The starting design is a 117-residue nanobody that sits against a patch of bacterial L-rhamnose mutarotase made mostly of loops.

Target sequence: MKQAFVMQLKPGCEAQYRQRHDEIWPDLVVLLKDYGIADYHIYLQPQTLQLFAHCSVPDNFDGAALKQEAVMQRWWHSMSPLMATLPGSHEPLSIPLQPMFCLE

Starting design: QVQLVESGGGLVQAGDSLRLSCAASGRTFSLLWIGWFRQAPGKERERVASIFIQLQYPDYADSVKGRFTISRDNAKRTLYLQMNTLKPEDTAVYYCAAEDYSSNIYWGQGTQVTVSS

Predicted structure:
């Protein structure tokens, strides 16, 4: 099933955010694929610095367990200076988007 | 620079409601989020609720979902926390907090909320 969400980049962090993902850790890629995440795309709206993302996840996707994984936590810690996080946390602010249309 | 001043704390009984206010002043147009934290005796400070201002997105800790409501009055530059169905576990000092886009964190001085059984 599809998930879509929006995150918020901080000003001046566009190039670093892109570079960090260009250099994504191999252990993180393995972790995300092990949880069944596929077709993961992130887009930037350059005026608002909103990051729009979507991916596919399995029906039994355990997002709460993924959030507890050490590799995920370390990645979030490394990315947290570049973007909005949940207050008191390194976890990125991630606002779920409501599906409105799907052309199959 | 941002100054945050809380008010509205007090002693109430379990099941009661209480509304906290946070007056914000200074460079509030540069804030990323504004919200509430609380600290009970012997515990670490924890997030209660926040609003990401540009995104207009409220976020709540699981322990308060459905009971607490965060809101802003932009004209008054005031943040509110409506606390319904209060429990003794909600007893804490409640702090207004905010972060700007330069990663500076601002804290109020706190207001005590005490919920008796």
């Amino acid at each position: 099933m599809k998930q879509a969400f929006v995150m918020q980049l901080k000003p001046g962090c566009e190039a670093q955010y892109r570079q960090r993902h260009d250099e994504i850790w191999p252990d993180l890629v393995v972790l995300l694929k092990d949880y069944g995440i596929a077709d993961y795309h992130i887009y930037l709206q350059p005026q608002t610095l909103q990051l729009f993302a979507h991916c596919s996840v399995p029906d039994n996707f355990d997002g709460a367990a993924l959030k507890q994984e050490a590799v995920m936590q370390r990645w979030w810690h490394s990315m947290s200076p570049l973007m909005a996080t949940l207050p008191g946390s390194h976890e990125p602010l991630s606002i779920p988007l409501q599906p409105m249309f799907c052309l199959e | 620079q941002v100054q945050l001043v809380e008010s509205g704390g007090g002693l109430v009984q379990a099941g009661d409601s209480l509304r906290l206010s946070c007056a914000a002043s200074g460079r509030t147009f540069s804030l990323l989020w504004i919200g509430w934290f609380r600290q009970a005796p012997g515990k670490e400070r924890e997030r209660v609720a926040s609003i990401f201002i540009q995104l207009q997105y409220p976020d709540y800790a699981d322990s308060v979902k459905g009971r607490f409501t965060i809101s802003r009055d932009n004209a008054k530059r005031t943040l509110y926390l409506q606390m319904n169905t209060l429990k003794p576990e909600d007893t804490a000092v409640y702090y207004c907090a905010a972060e700007d886009y330069s990663s500076n964190i601002y804290w109020g001085q706190g207001t005590q909320v005490t919920v008796s059984s």

The binder's Trp33, Phe37, Arg47, Ser50 and Phe52 gather around target Pro87. Its CDR2 loop also covers the hydrophobic target residues Leu93 and Ile95, while CDR3 meets target Lys10 and Pro11. Every structure and binding outcome here is computed rather than measured. Each variant is made from the best design so far and compared with it, and only improvements are carried forward.

Problem: What does W33D/Y57F do to the starting design?

Solution: It is predicted to be damaging. Binder Trp33 lay against target Pro87, and binder Tyr57 against target Leu93 and Ile95, but the variant cannot be placed reliably. Phenylalanine keeps a ring, whereas aspartate offers a charge to a nonpolar proline, so W33D is the likelier cause.

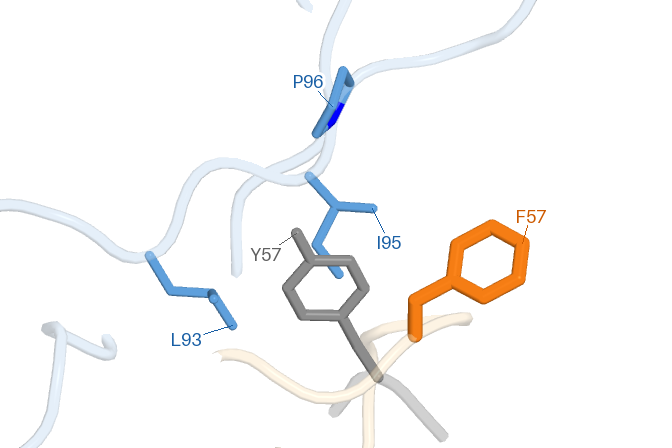
Y57F, laid onto the earlier pose, near target Leu93, Ile95 and Pro96, with the old side chain gray, the new one orange and the target blue. The close-ups each come from a single predicted structure, whose polar contacts are dashed; some don't hold up in repeat predictions, and the text doesn't count them.

Problem: How does W33L/Y101M fare, with two aromatic rings exchanged for aliphatic side chains?

Solution: It scores below the starting design. The rings of binder Trp33 and Tyr101 rested on target Pro87 and Pro11, and without them no dependable arrangement emerges. Prolines often stack well on flat aromatic faces, so hydrophobicity alone may be insufficient.

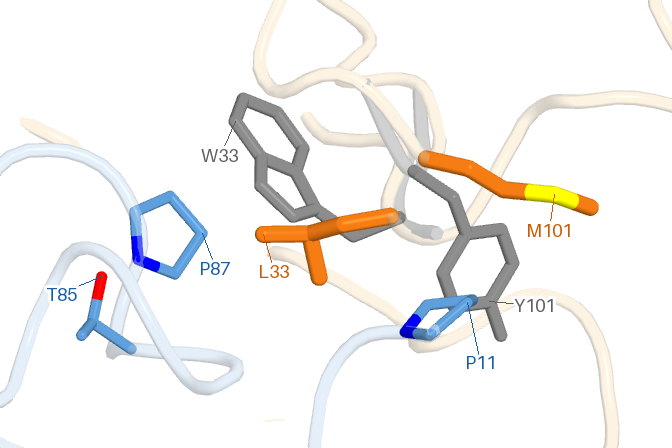
W33L/Y101M, laid onto the earlier pose, with target Pro11, Thr85 and Pro87.

Problem: What if L32F/Y101A adds a ring to CDR1 and removes one from CDR3?

Solution: The result is a poorer predicted binder. Binder Leu32 touched target Ala84 and binder Tyr101 covered target Pro11, while the new contacts are uncertain. Phenylalanine may crowd the first spot, or alanine may leave the second bare.

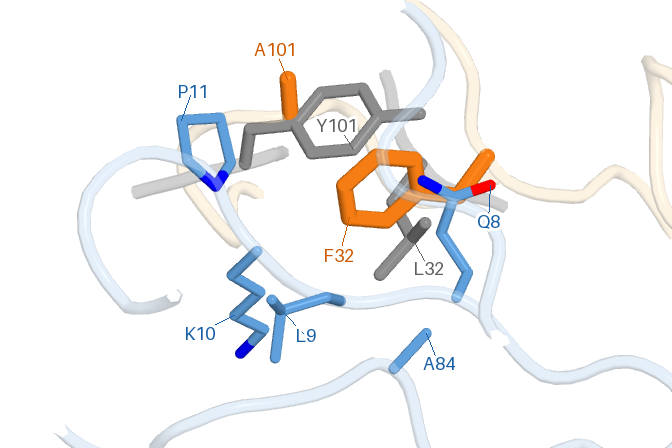
L32F/Y101A with target Gln8, Lys10, Pro11 and Ala84.

Problem: What comes of S50N/Y57D, both in CDR2?

Solution: The pair is predicted to be harmful. Binder Ser50 sat against target Pro87, and Tyr57 against target Leu93 and Ile95. The model now finds no clear placement, plausibly because aspartate is costly to bury against two hydrocarbon side chains.

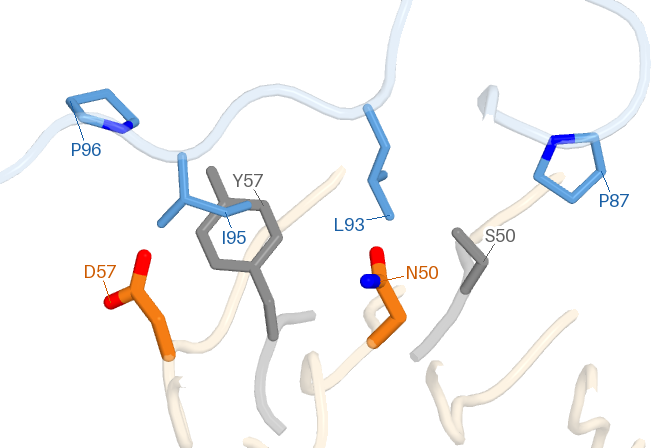
S50N/Y57D with target Pro87, Leu93 and Ile95.

Problem: Where does F52A/E99M leave the design?

Solution: It scores below the start. Binder Phe52 spanned target Pro87 and Leu93, and binder Glu99 formed a salt bridge with target Lys10. Alanine lacks the reach and methionine lacks the charge, so either could explain why the modelled complex becomes uncertain.

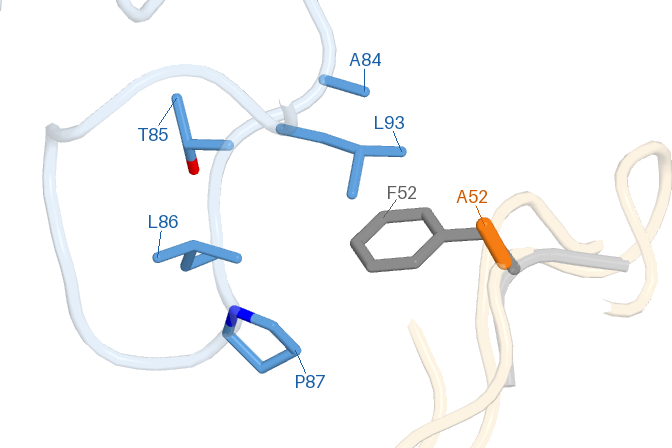
F52A, laid onto the earlier pose, with target Thr85, Pro87 and Leu93.

Problem: Proline restricts a backbone and glycine frees it, so what does D59P/Y101G do?

Solution: It is predicted to be damaging. Binder Asp59 only grazed target Leu86, whereas Tyr101 lay on target Pro11. No trustworthy pose remains, as with the other Tyr101 replacements. That suggests the ring matters, although each came with a second substitution.

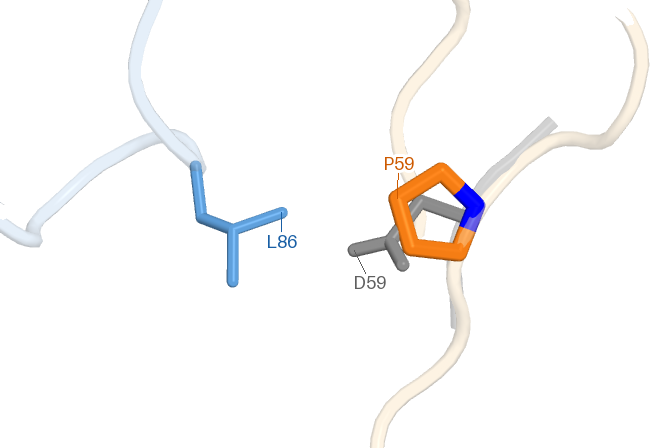
D59P, laid onto the earlier pose, beside target Leu86.

Problem: What should we expect from P58I/I105T, in CDR2 and CDR3?

Solution: This is a far better predicted binder, and it becomes the best design so far. Neither position makes lasting contact with the target, before or after. Elsewhere, binder Leu55 gains target Gln8 and loses Ile95, and binder Arg47 leaves target Pro87. Replacing proline may let CDR2 settle differently, but the contacts do not explain so large a gain or say which substitution supplies it.

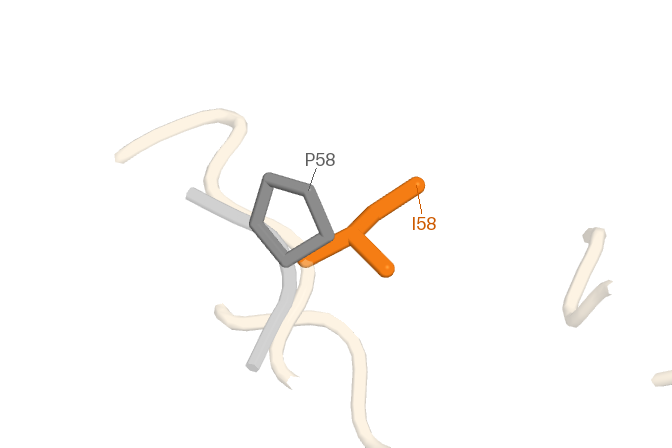
P58I, with no target residue near enough to draw.

Problem: With Ile58 and Thr105 in the binder, how does L32V/W33G perform?

Solution: It scores far below the best design so far. These CDR1 residues met target Ala84 and Pro87, and shrinking both leaves the binder's position unresolved. Valine is shorter and glycine has no side chain, so much of that nonpolar contact probably disappears.

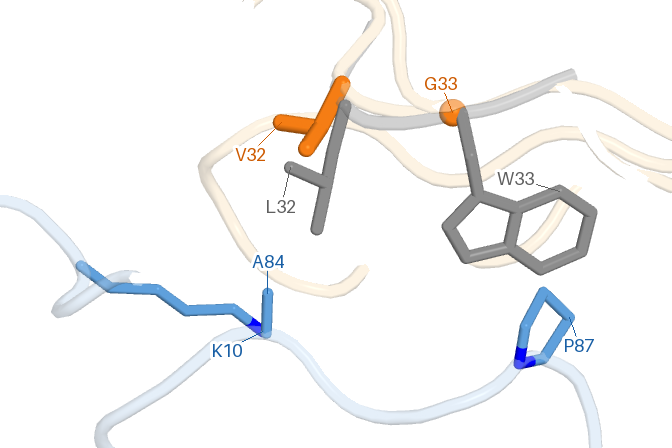
L32V/W33G, laid onto the earlier pose, with target Lys10, Ala84 and Pro87.

Problem: What happens with L32W/F52M?

Solution: It is predicted to be very harmful. Binder Leu32 fitted against target Ala84 and Phe52 against target Pro87 and Leu93, but their replacements cannot be located with confidence. Tryptophan may be too bulky for the first site, and flexible methionine may imitate a rigid ring poorly at the second.

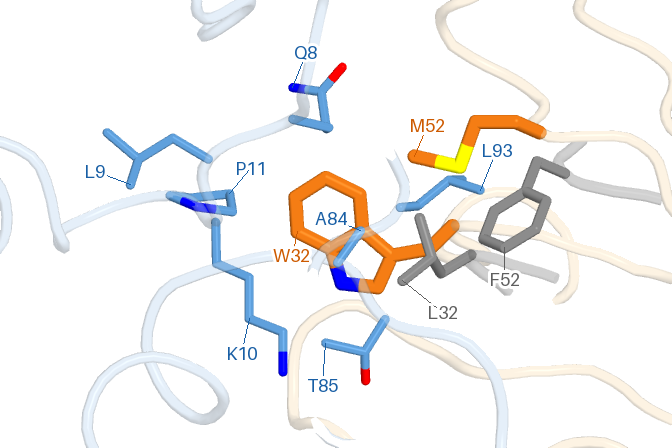
L32W/F52M with target Lys10, Ala84, Thr85 and Leu93.

Problem: How does CDR2 respond to S50N/F52L?

Solution: The variant is a much poorer predicted binder. Binder Ser50 by now only brushes target Pro87, while Phe52 lies against both Pro87 and Leu93. After the change no convincing complex forms. Leucine keeps the hydrophobic character, so shape may matter at position 52, though Asn50 could share the blame.

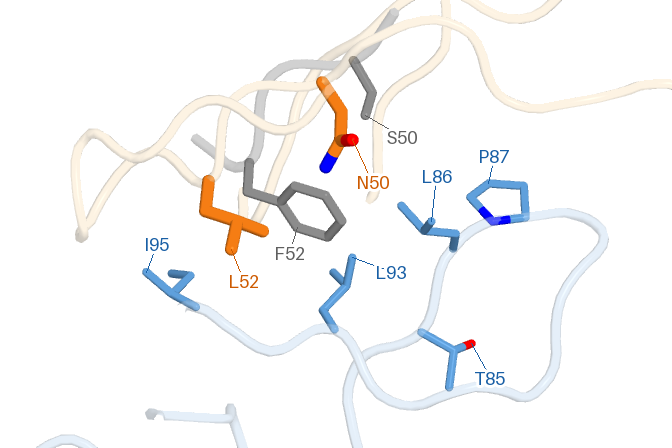
S50N/F52L with target Pro87, Leu93 and Ile95.

Problem: What is the effect of F29D/S103N, in CDR1 and CDR3?

Solution: It is predicted to be advantageous, and both substitutions are kept. Binder Ser103 made a hydrogen bond to target Lys10. Asn103 retains that and adds one to the backbone of target Pro81, as a longer side chain with both donor and acceptor groups can. Binder position 29 stays off the interface, so the new bond is the more visible explanation, though it is not tested alone.

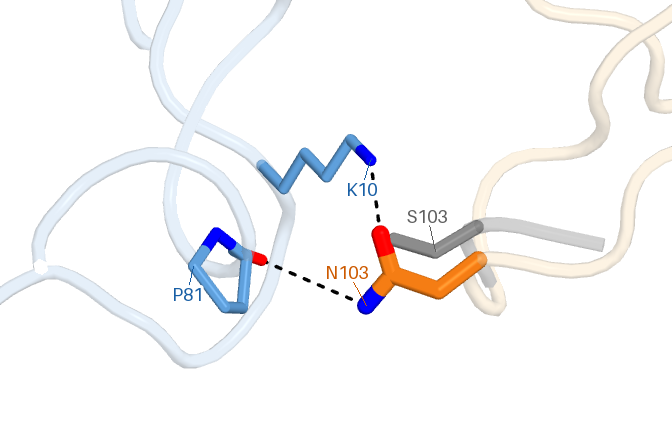
S103N with target Lys10 and Pro81.

Problem: What does I34M/Q56G do to this updated design?

Solution: It scores below the best design so far. Neither binder position holds a contact with the target in either form, and binder Arg47 regains target Pro87. The contacts leave the decline unexplained.

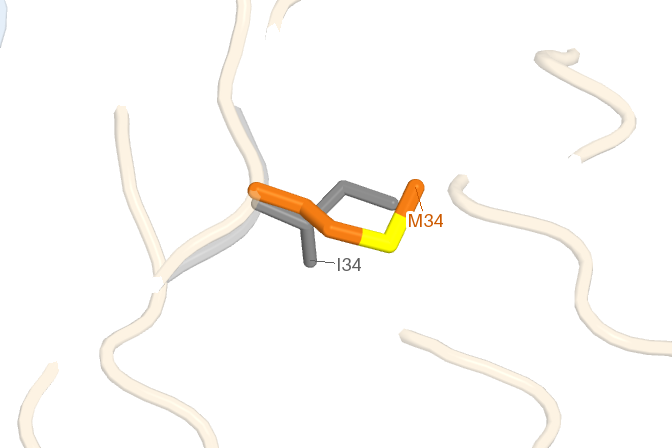
I34M, with no target residue near enough to draw.

Problem: How about S50D/F52V?

Solution: This pair is predicted to be severely damaging. Binder Ser50 skimmed target Pro87 and Phe52 bridged Pro87 and Leu93, but the variant has no reliable pose. Valine is probably too short for that span, and aspartate may bring an unpaired charge close to the proline.

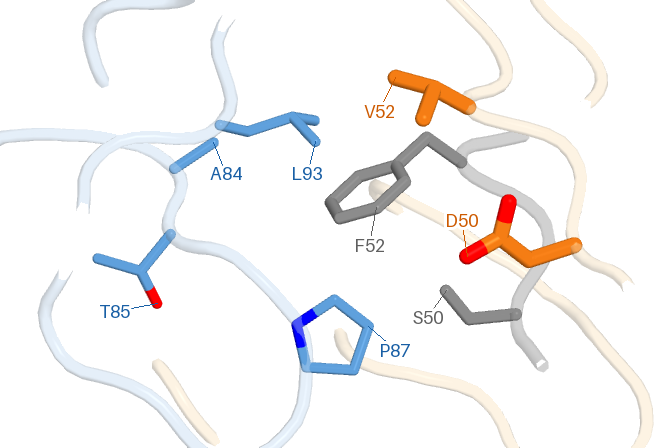
S50D/F52V with target Ala84, Thr85, Pro87 and Leu93.

Problem: What follows from W33Y/Q54K, a smaller ring in CDR1 and a positive charge in CDR2?

Solution: The variant scores above the best design so far and takes its place. Binder Tyr33 rests on target Pro87 as tryptophan did, and position 54 has no stable partner as either glutamine or lysine. A single aromatic ring evidently can serve this proline, but the unchanged contacts do not reveal which substitution helps.

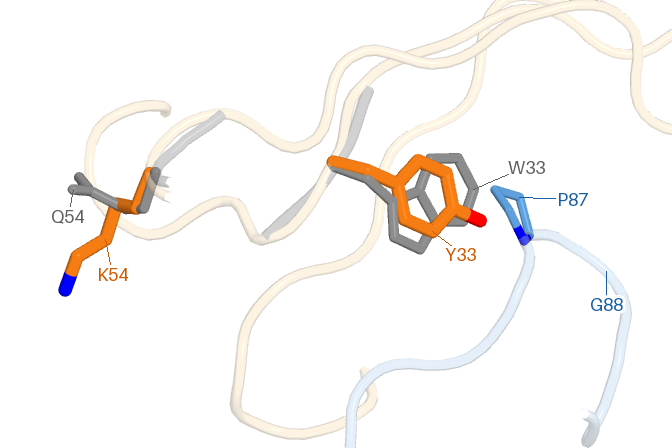
W33Y/Q54K with target Pro87 and Gly88.

Problem: What do we get from F52Y/K54L, which adds a hydroxyl and removes that charge?

Solution: We get a far poorer predicted binder. Binder Tyr52 keeps phenylalanine's contacts with target Pro87 and Leu93 and adds a hydrogen bond to the backbone of target Thr85. Binder Tyr101 also gains target Lys10, while position 54 remains out of contact. Added contacts thus guarantee nothing. Burying the hydroxyl may cost more than its bond repays, or losing Lys54 may matter.

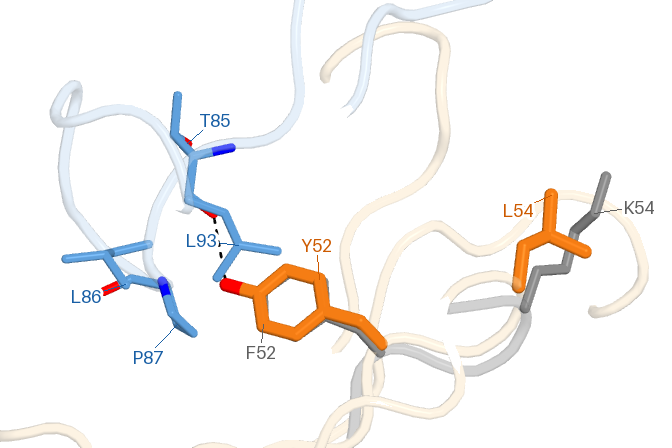
F52Y/K54L with target Thr85, Pro87 and Leu93.

Problem: And Y33W/F52Y, which leaves binder Lys54 in place?

Solution: It is predicted to be harmful. Either ring at binder position 33 meets target Pro87, and Tyr52 again bonds to the target's Thr85 backbone while touching Pro87 and Leu93. Both variants carrying F52Y lose ground, which casts suspicion on the hydroxyl, although restoring tryptophan may also contribute here.

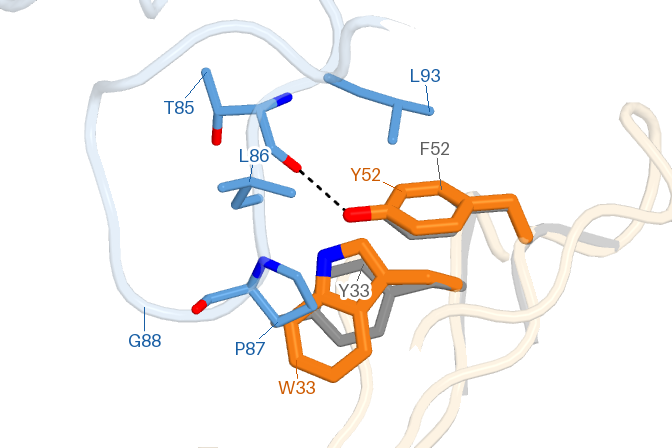
Y33W/F52Y with target Thr85, Pro87, Gly88 and Leu93.

Problem: How do the charge changes of D59K/N103D play out?

Solution: The variant scores far below the best design so far. Binder Asp59 lightly touched target Leu86 and Pro87, and Asn103 bonded to target Lys10 and the Pro81 backbone. The new arrangement is too uncertain to read. Aspartate might attract the lysine, but it cannot donate a hydrogen bond to a backbone carbonyl. That loss, or the charge reversal at position 59, may be responsible.

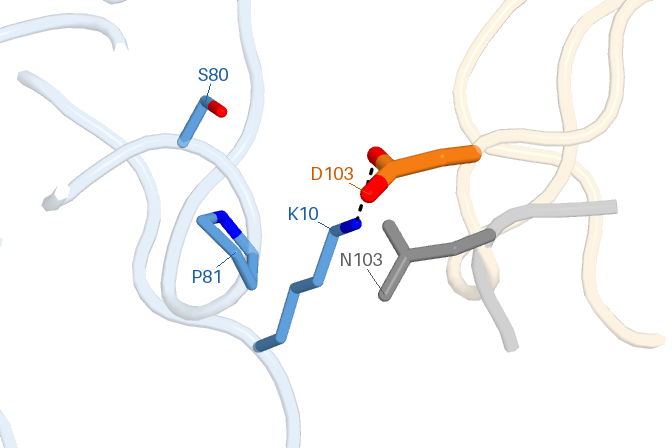
N103D with target Lys10, Ser80 and Pro81.

Problem: What does S50H/D59I bring?

Solution: It is predicted to be tolerated, scoring about level with the best design so far, and is not carried forward. Binder His50 and Ile59 both settle against target Pro87, which their predecessors only grazed. Binder Arg47 also meets target Leu86 and Pro87 and hydrogen bonds to the latter's backbone. The contacts do not explain why this brings no gain.

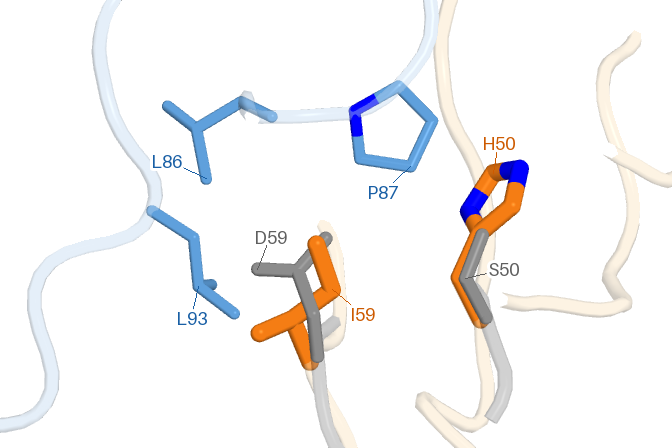
S50H/D59I with target Leu86, Pro87 and Leu93.

The best design overall carries F29D/W33Y/Q54K/P58I/S103N/I105T. It is a far better predicted binder than the start, and its interface is modelled with confidence.

Final design: QVQLVESGGGLVQAGDSLRLSCAASGRTDSLLYIGWFRQAPGKERERVASIFIKLQYIDYADSVKGRFTISRDNAKRTLYLQMNTLKPEDTAVYYCAAEDYSNNTYWGQGTQVTVSS

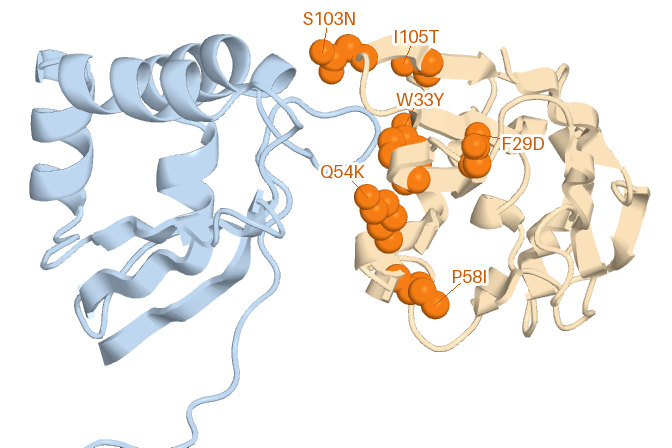
The whole final complex, with the target pale blue, the binder pale orange and the side chains that differ from the start as orange spheres.

What, then, does this target want? The predictions favor aromatic rings against its prolines and nearby hydrophobic residues: binder Tyr33 and framework Phe37 on target Pro87, Phe52 across target Pro87 and Leu93, Tyr57 on target Leu93 and Ile95, and Tyr101 on target Pro11. Medium-sized aliphatic side chains complete that surface, with binder Leu32 on target Ala84 and Leu55 on target Gln8. At target Lys10 the favored design offers polar partners, the acidic Glu99 and the amide of Asn103, which also reaches the target's Pro81 backbone. Away from direct contact, the predictions strongly favor binder Ile58 and Thr105 as a pair.

They disfavor variants that remove the rings at binder positions 33, 52, 57 or 101, resize Leu32, add a hydroxyl to Phe52, or bring new aspartates to the hydrophobic patch. Extra contact from positions 50 and 59 appears harmless but unrewarded. Because the substitutions all come in pairs, each preference at a single position remains an inference.